# A nanobody on the surface of a bacterial acylphosphatase

Let's begin with the surface that the binder covered. On this bacterial acylphosphatase, it ran along a helix rich in acidic residues, through a short loop and onto a neighbouring strand. Everything I describe, structures and outcomes alike, was computed rather than measured, so take each effect on binding as an informed guess.

The target sequence was: MSETRYFRVSGTVQGVGFRVATQQTARRLSLAGWVRNRADGDVELVAAGKPRALDELTDWLHAGPAAARVTHVAVETGAPASSPDLADPFAVI

The starting nanobody was: QVQLQESGGGLVQAGGSLRLSCAASGNSFDLYYMGWYRQAPGKEREFVAAIFNYGTTNYADSVKGRFTISRDNAKNTVYLQMNSLKPEDTAVYYCASGKGKYWGQGTQVTVSS

Folding the sequences together gives this model.
Amino acid sequence: MSETRYFRVSGTVQGVGFRVATQQTARRLSLAGWVRNRADGDVELVAAGKPRALDELTDWLHAGPAAARVTHVAVETGAPASSPDLADPFAVI
Amino acid sequence: QVQLQESGGGLVQAGGSLRLSCAASGNSFDLYYMGWYRQAPGKEREFVAAIFNYGTTNYADSVKGRFTISRDNAKNTVYLQMNSLKPEDTAVYYCASGKGKYWGQGTQVTVSS
């Protein structure tokens, strides 16, 4: 079964390779979706695929790449209204 | 606030086993990444093992294959199963969460020859 989750990641998460590392991780997990920087300094993403792969991505997002400092991860079921279409393979946008 | 309480330490012969428990309370983000550190007399506190909410684990090289970290999220409890214990494992073991923001009081593990 496929599931879709929306994530919002806060902390020192922009300018540290977070988006590229997220793309690499999501592709390794066979997840579709996208990741982007927000104007408020957060990183946001939508990922879709197997629930176990999404759980593993969720664990990874709480750490991020080595240069990042994650202080909060918000997770919601589904994608935000009017959000971009899911990319396959997972893309930085 | 996060509160952490270790238990299960004690004296054991080399080659033996112990299981440490850490009962935790706090918000889900601060408890998302939990782990064990240890401090031997005269040495700095060192990382032992850690576990994320969904079960991703990390281990120090010195304990890989001998120690197993696990968690029971329904009980907010993290466990450290320590097998094939060596005198070098003698230390105070600390439960930690929030990436080192919160610490328990520690439990003594003593491994005799």
């Amino acid at each position: 079964m496929s599931e879709t989750r929306y994530f919002r990641v806060s902390g020192t998460v922009q300018g540290v390779g977070f988006r590229v590392a997220t793309q690499q991780t999501a592709r390794r997990l066979s997840l579709a979706g996208w990741v982007r920087n927000r104007a408020d300094g957060d990183v946001e993403l939508v990922a879709a695929g197997k629930p176990r792969a999404l759980d593993e991505l969720t664990d990874w997002l709480h750490a991020g790449p080595a240069a990042a400092r994650v202080t909060h991860v918000a997770v919601e079921t589904g994608a935000p209204a009017s959000s971009p279409d899911l990319a396959d393979p997972f893309a930085v946008i | 606030q996060v509160q952490l309480q270790e238990s299960g330490g004690g004296l054991v012969q080399a080659g033996g086993s112990l299981r440490l428990s850490c009962a935790a309370s706090g918000n889900s983000f601060d408890l998302y990444y939990m782990g064990w550190y240890r401090q031997a007399p005269g040495k700095e506190r060192e990382f032992v093992a850690a576990i994320f909410n969904y079960g991703t684990t990390n281990y120090a090289d010195s304990v890989k294959g001998r120690f197993t970290i696990s968690r029971d999220n329904a009980k907010n409890t993290v466990y450290l199963q320590m097998n094939s214990l060596k005198p070098e494992d003698t230390a105070v073991y600390y439960c930690a969460s929030g990436k080192g923001k919160y610490w328990g009081q520690g439990t003594q593990v003593t491994v005799s020859s």

I number residues sequentially along each chain, without an antibody numbering scheme. In the binder's CDR1, F29 and Y32 lay against the target's strand and helix. In CDR2, F52 and Y54 rested on the helix, while the backbone of Y54, G55 and T56 hydrogen-bonded to target D59. From CDR3, K99 reached the target's backbone. Each design was made from the best one so far, which I call the baseline, and compared with it.

## N53F

For binding to the target, N53F was predicted to be beneficial. This CDR2 residue only grazed target D59, whether as asparagine or as phenylalanine, so the contacts did not explain the gain. The mutation joined the baseline.

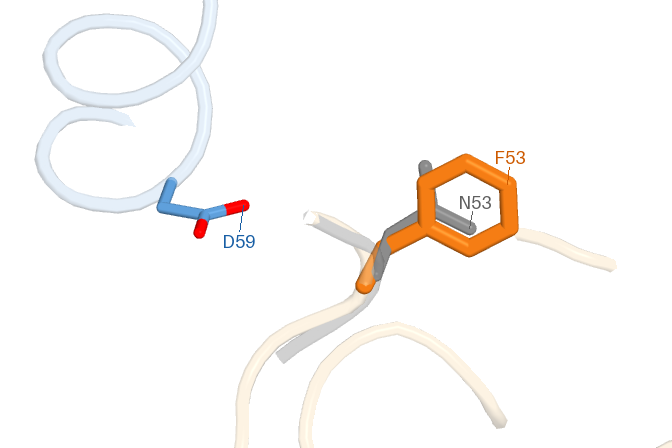
N53F beside target D59, with the old side chain in gray, the new one in orange and the target in blue. The close-ups each come from a single predicted structure, whose polar contacts are dashed; the discussion ignores those that don't recur across predictions.

## Y32D and K99L

Together, Y32D and K99L rendered the modelled binder far less sticky, and neither was kept. Binder Y32 had lain against target T58, D59 and H62 and hydrogen-bonded to D59, while K99 had bonded to the backbone of target H62 and V70. The variant could not be placed reliably. An acid near D59 and the loss of lysine's amine were both plausible causes.

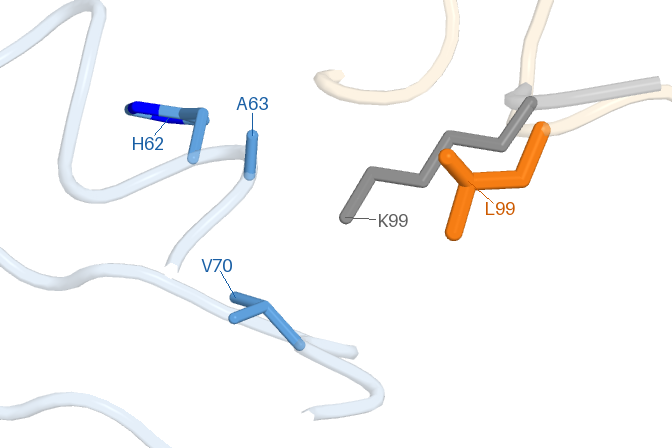
K99L, laid onto the earlier design's pose, with target H62, A63 and V70.

## K99F

Grafting K99F onto the baseline greatly loosened its predicted grip, and the lysine stayed. No dependable binding position emerged. Phenylalanine has no side-chain donor to offer the backbone of target H62 and V70, which suggested that this CDR3 position needed a polar tip.

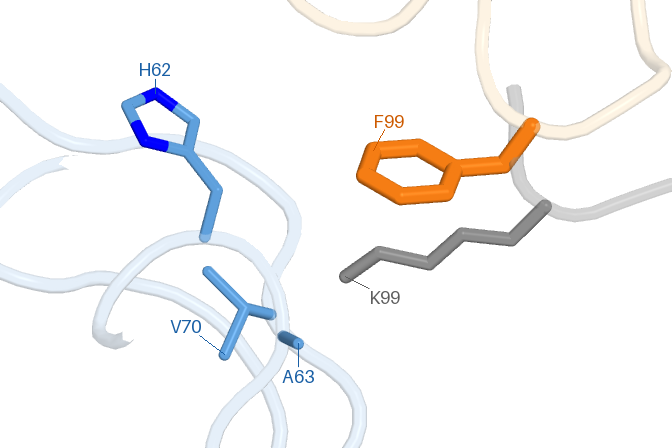
K99F with target H62, A63 and V70.

## T56D

According to the prediction, T56D likely diminished binding by a wide margin, so it was dropped. Binder T56 had touched target D59 and hydrogen-bonded to it through both backbone and side chain. With aspartate, the docking became uncertain, probably because one carboxylate now faced another.

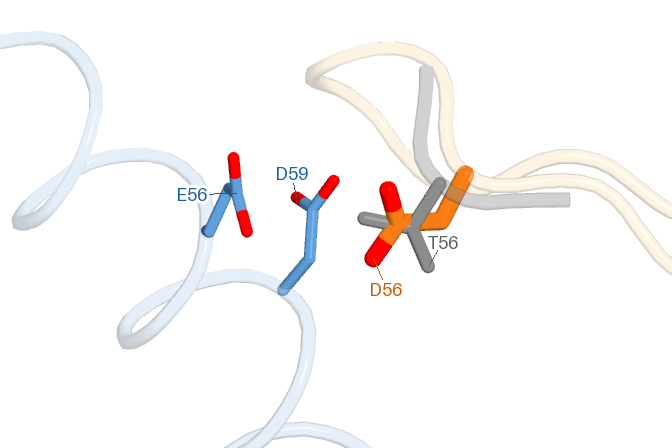
T56D with target E56 and D59.

## F29N and Y32H

For the design carrying F29N and Y32H, the result was a large gain in computed binding. Binder F29 had leaned on target H62, V70, T71 and H72. The smaller N29 kept the H72 contact and added a hydrogen bond to the backbone of target V73. Binder H32 gave up tyrosine's contact with target T58, but still bonded to D59 and now also bonded to H62.

Well-placed polar groups may have suited this patch better than large rings, although the design did not separate the two mutations. Both entered the baseline alongside N53F.

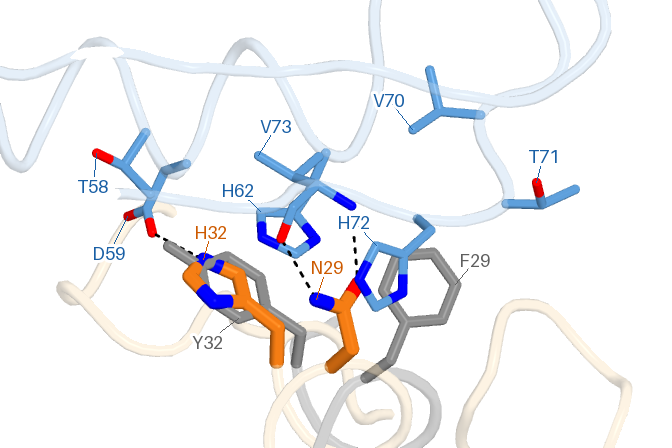
F29N and Y32H with target residues including D59, H62, H72 and V73.

## K99L

On its own, K99L was strongly detrimental to predicted binding and was discarded. In this baseline, the lysine had bonded to the backbone of target H62, and with leucine the binder found no convincing placement. Both an aromatic and an aliphatic replacement had now failed, pointing to a need for lysine's amine or its charge.

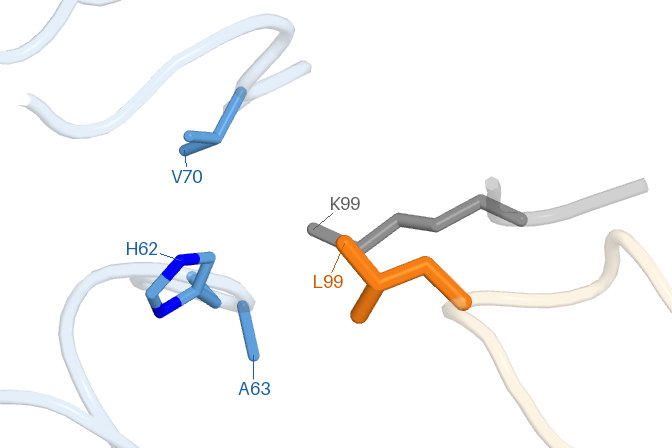
K99L with target H62, A63 and V70.

## F52D and Y54E

F52D with Y54E made the binder much less sticky in the prediction, and the baseline stood. Binder F52 had covered target D59, H62 and A63, and Y54 had covered D55, T58 and D59. No trustworthy complex came out. Bringing two acids up to an acidic helix presumably caused repulsion, though neither could be blamed individually.

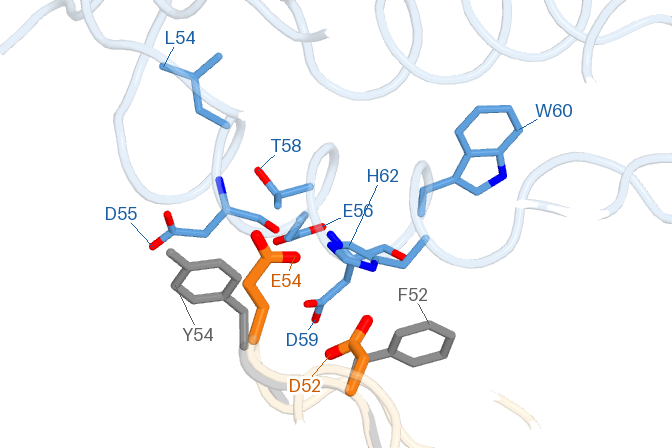
F52D and Y54E, laid onto the earlier design's pose, with target residues including D55, D59 and H62.

## F52I

Putting F52I into the baseline sharply weakened its modelled hold, so it was left out. The ring's contacts with target D59, H62 and A63 gave way to an uncertain pose. Hydrophobicity alone was apparently not enough, and isoleucine's branch close to the backbone may have fitted poorly here.

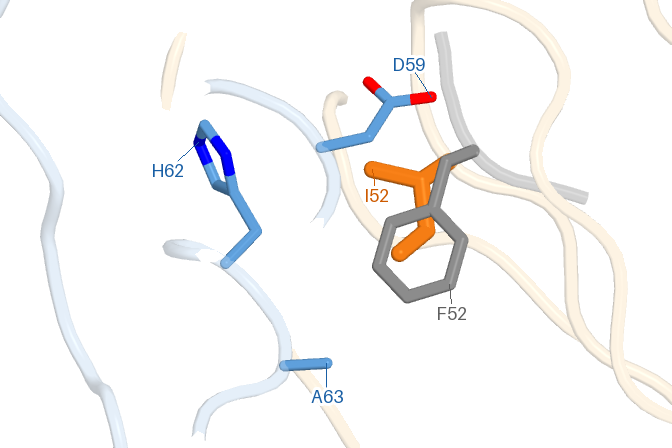
F52I with target D59, H62 and A63.

## Y54N

By the computation, Y54N likely reduced binding severely, and the tyrosine remained. Its ring had spread across target D55, T58 and D59, whereas the asparagine variant had no reliable pose. A short polar side chain probably could not cover that face of the helix.

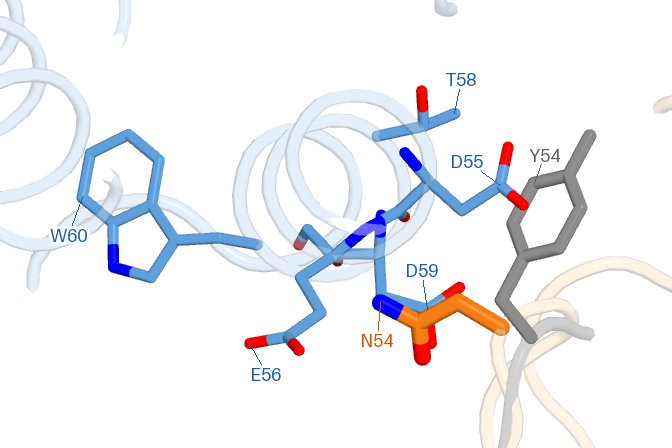
Y54N, laid onto the earlier design's pose, with target residues including D55, T58 and D59.

## F52R and F53N

Pairing F52R with F53N gave a large loss in expected binding, and both were rejected. The design replaced the ring lying on target D59, H62 and A63 and undid the earlier gain at binder position 53. Arginine might seem a natural partner for an acidic helix, but the complex was too uncertain to show what either mutation did.

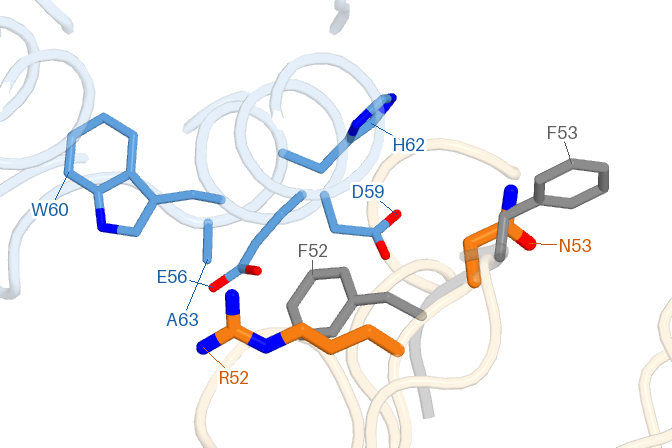
F52R and F53N with target residues including D59, H62 and A63.

## Y54F

For predicted binding, Y54F was about neutral, and the baseline kept its tyrosine. Phenylalanine rested on the same target residues, D55, T58 and D59, and its backbone still bonded to D59. The ring therefore seemed to matter much more than the hydroxyl.

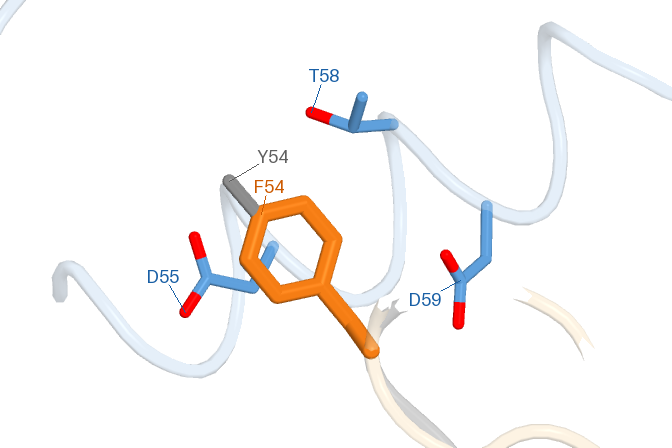
Y54F with target D55, T58 and D59.

## G55A and T56E

G55A and T56E left the modelled binder far less sticky and were not carried forward. Both positions lost their hydrogen bonds to target D59. Binder A55 made no consistent contact, and binder E56 formed a salt bridge with target R28 as the nanobody shifted.

New contacts appeared with target D59, W60 and A63, but binder N29 let go of the strand and H32 lost its bond to target H62. The salt bridge apparently could not make up for those losses.

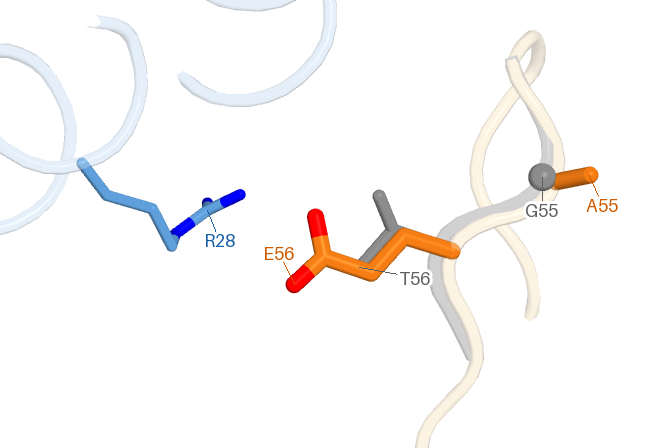
G55A and T56E with target R28, the old binder laid onto the new pose.

## Y54W

Adding Y54W loosened the baseline's predicted grip, so it was set aside. Tryptophan still lay on target D55, T58 and D59 and kept the backbone bond to D59. The contacts thus offered no explanation, though the larger ring may have fitted less comfortably.

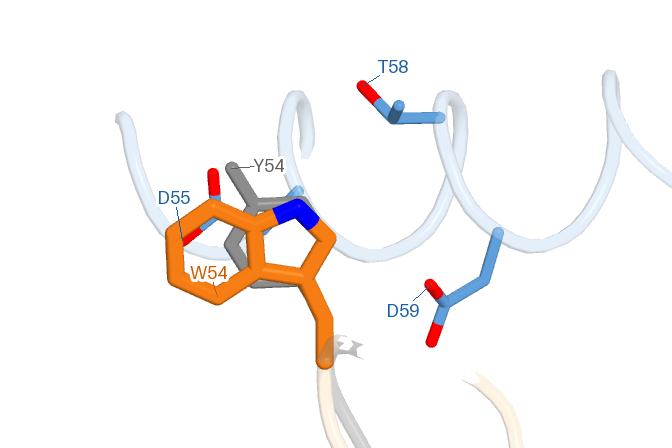
Y54W with target D55, T58 and D59.

## F52R and Y54A

From the modelling, F52R with Y54A likely cut binding heavily, and the baseline was unchanged. Both rings had lain along the target helix, between D55 and A63, and without them the binder could not be positioned with confidence. Arginine had again arrived with another mutation, so its own effect remained unknown.

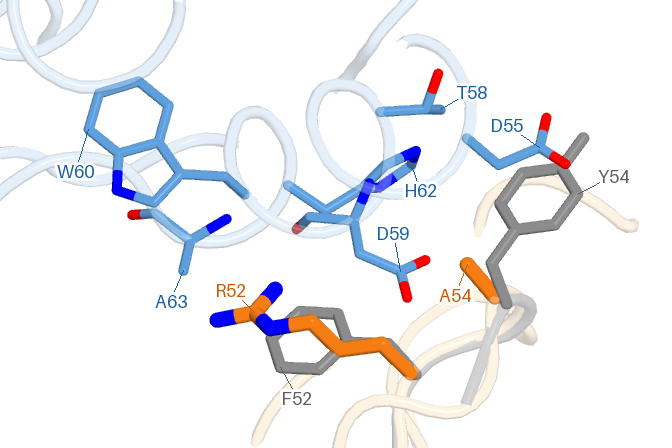
F52R and Y54A, laid onto the earlier design's pose, with target residues including D55, D59 and H62.

## T56N

The T56N design came out roughly level with the baseline in computed binding, and threonine stayed. Asparagine kept a side-chain hydrogen bond to target D59, though it lacked threonine's backbone bond and packing. Recall that aspartate, nearly the same shape, had fared far worse. That contrast pointed to negative charge as the problem.

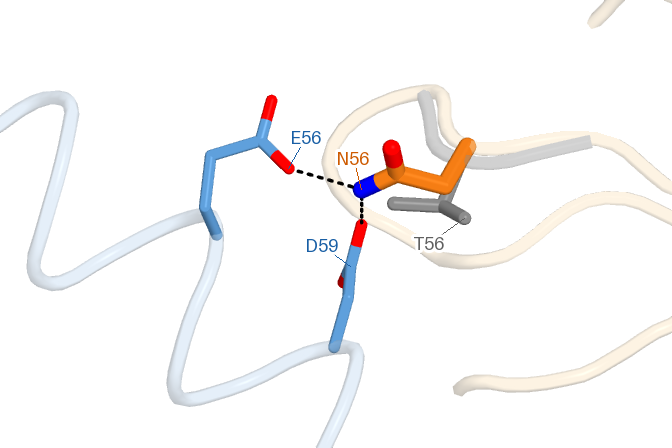
T56N with target E56 and D59.

## N29V

N29V was highly detrimental to modelled binding and was not adopted. Valine still touched target H72, but the hydrogen bond to the backbone of V73 was gone. Because this mutation came alone, it supported the idea that asparagine's bond to the strand mattered.

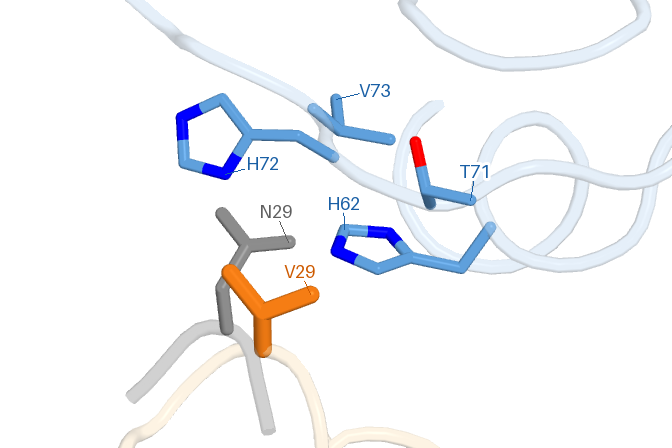
N29V with target H62, T71, H72 and V73.

## F52G

F52G rendered the binder stickier in the prediction and became part of the baseline. Glycine gave up the ring's contacts with target H62 and A63 and only brushed D59. Around it, however, binder Y33 settled on target A63, the F53 backbone bonded to target D59, and T56 met target E56. Binder K99 lost its bond to the backbone of target H62.

Removing the side chain may have given CDR2 the room or flexibility to close around the helix, something a branched isoleucine would not have offered.

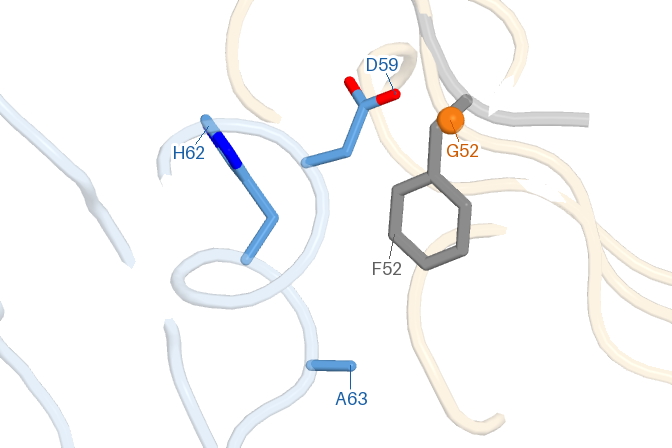
F52G with target D59, H62 and A63.

## Y33I and Y54M

Introducing Y33I and Y54M greatly weakened the expected grip, and neither was retained. Binder I33 touched target H62 as well as A63, while M54 preserved tyrosine's contacts with D55, T58 and D59. The contacts did not account for the loss. Flat rings may have fitted better at either position or both.

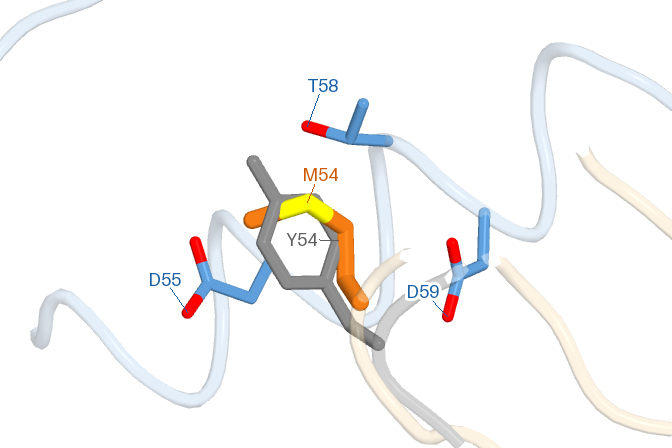
Y54M with target D55, T58 and D59.

## The resulting design and what the target wanted

The best design carried F29N, Y32H, F52G and N53F. It was predicted to bind far better than the starting nanobody, with a confidently modelled interface.

Its sequence was: QVQLQESGGGLVQAGGSLRLSCAASGNSNDLHYMGWYRQAPGKEREFVAAIGFYGTTNYADSVKGRFTISRDNAKNTVYLQMNSLKPEDTAVYYCASGKGKYWGQGTQVTVSS

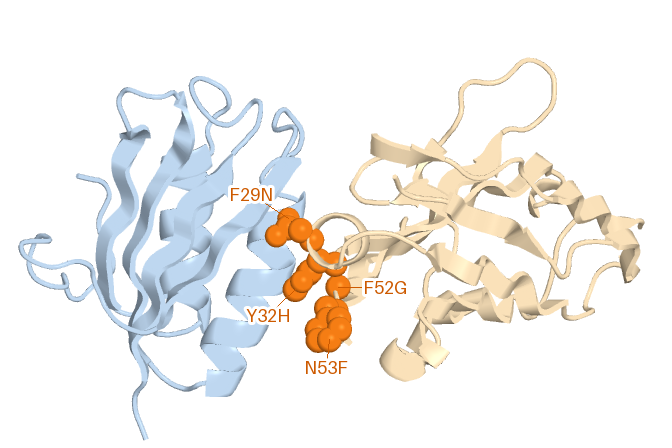
The whole final complex, with the target in pale blue, the binder in pale orange and the side chains that differ from the start as orange spheres.

So what should you take away? The predictions favored a CDR2 wrapped around target D59, with hydrogen bonds from the backbone of binder positions 53 through 56. Glycine did best at 52, and phenylalanine beat asparagine at 53. Position 54 preferred the single ring of tyrosine or phenylalanine, and 56 an uncharged hydrogen-bonding residue, threonine or asparagine.

In CDR1, they favored asparagine at 29, bonded to the target strand. It was accompanied by histidine at 32 against target D59 and H62, and tyrosine at 33 on A63, although neither position was tested alone. In CDR3, they favored lysine at 99, which in the final design bonded to the backbone of target A63, P65, A66 and A68.

They disfavored hydrophobic replacements at binder position 99, valine at 29, isoleucine at 52, and asparagine or tryptophan at 54. They also argued against bringing acids toward this acidic helix, since every design that did so was predicted to bind far worse.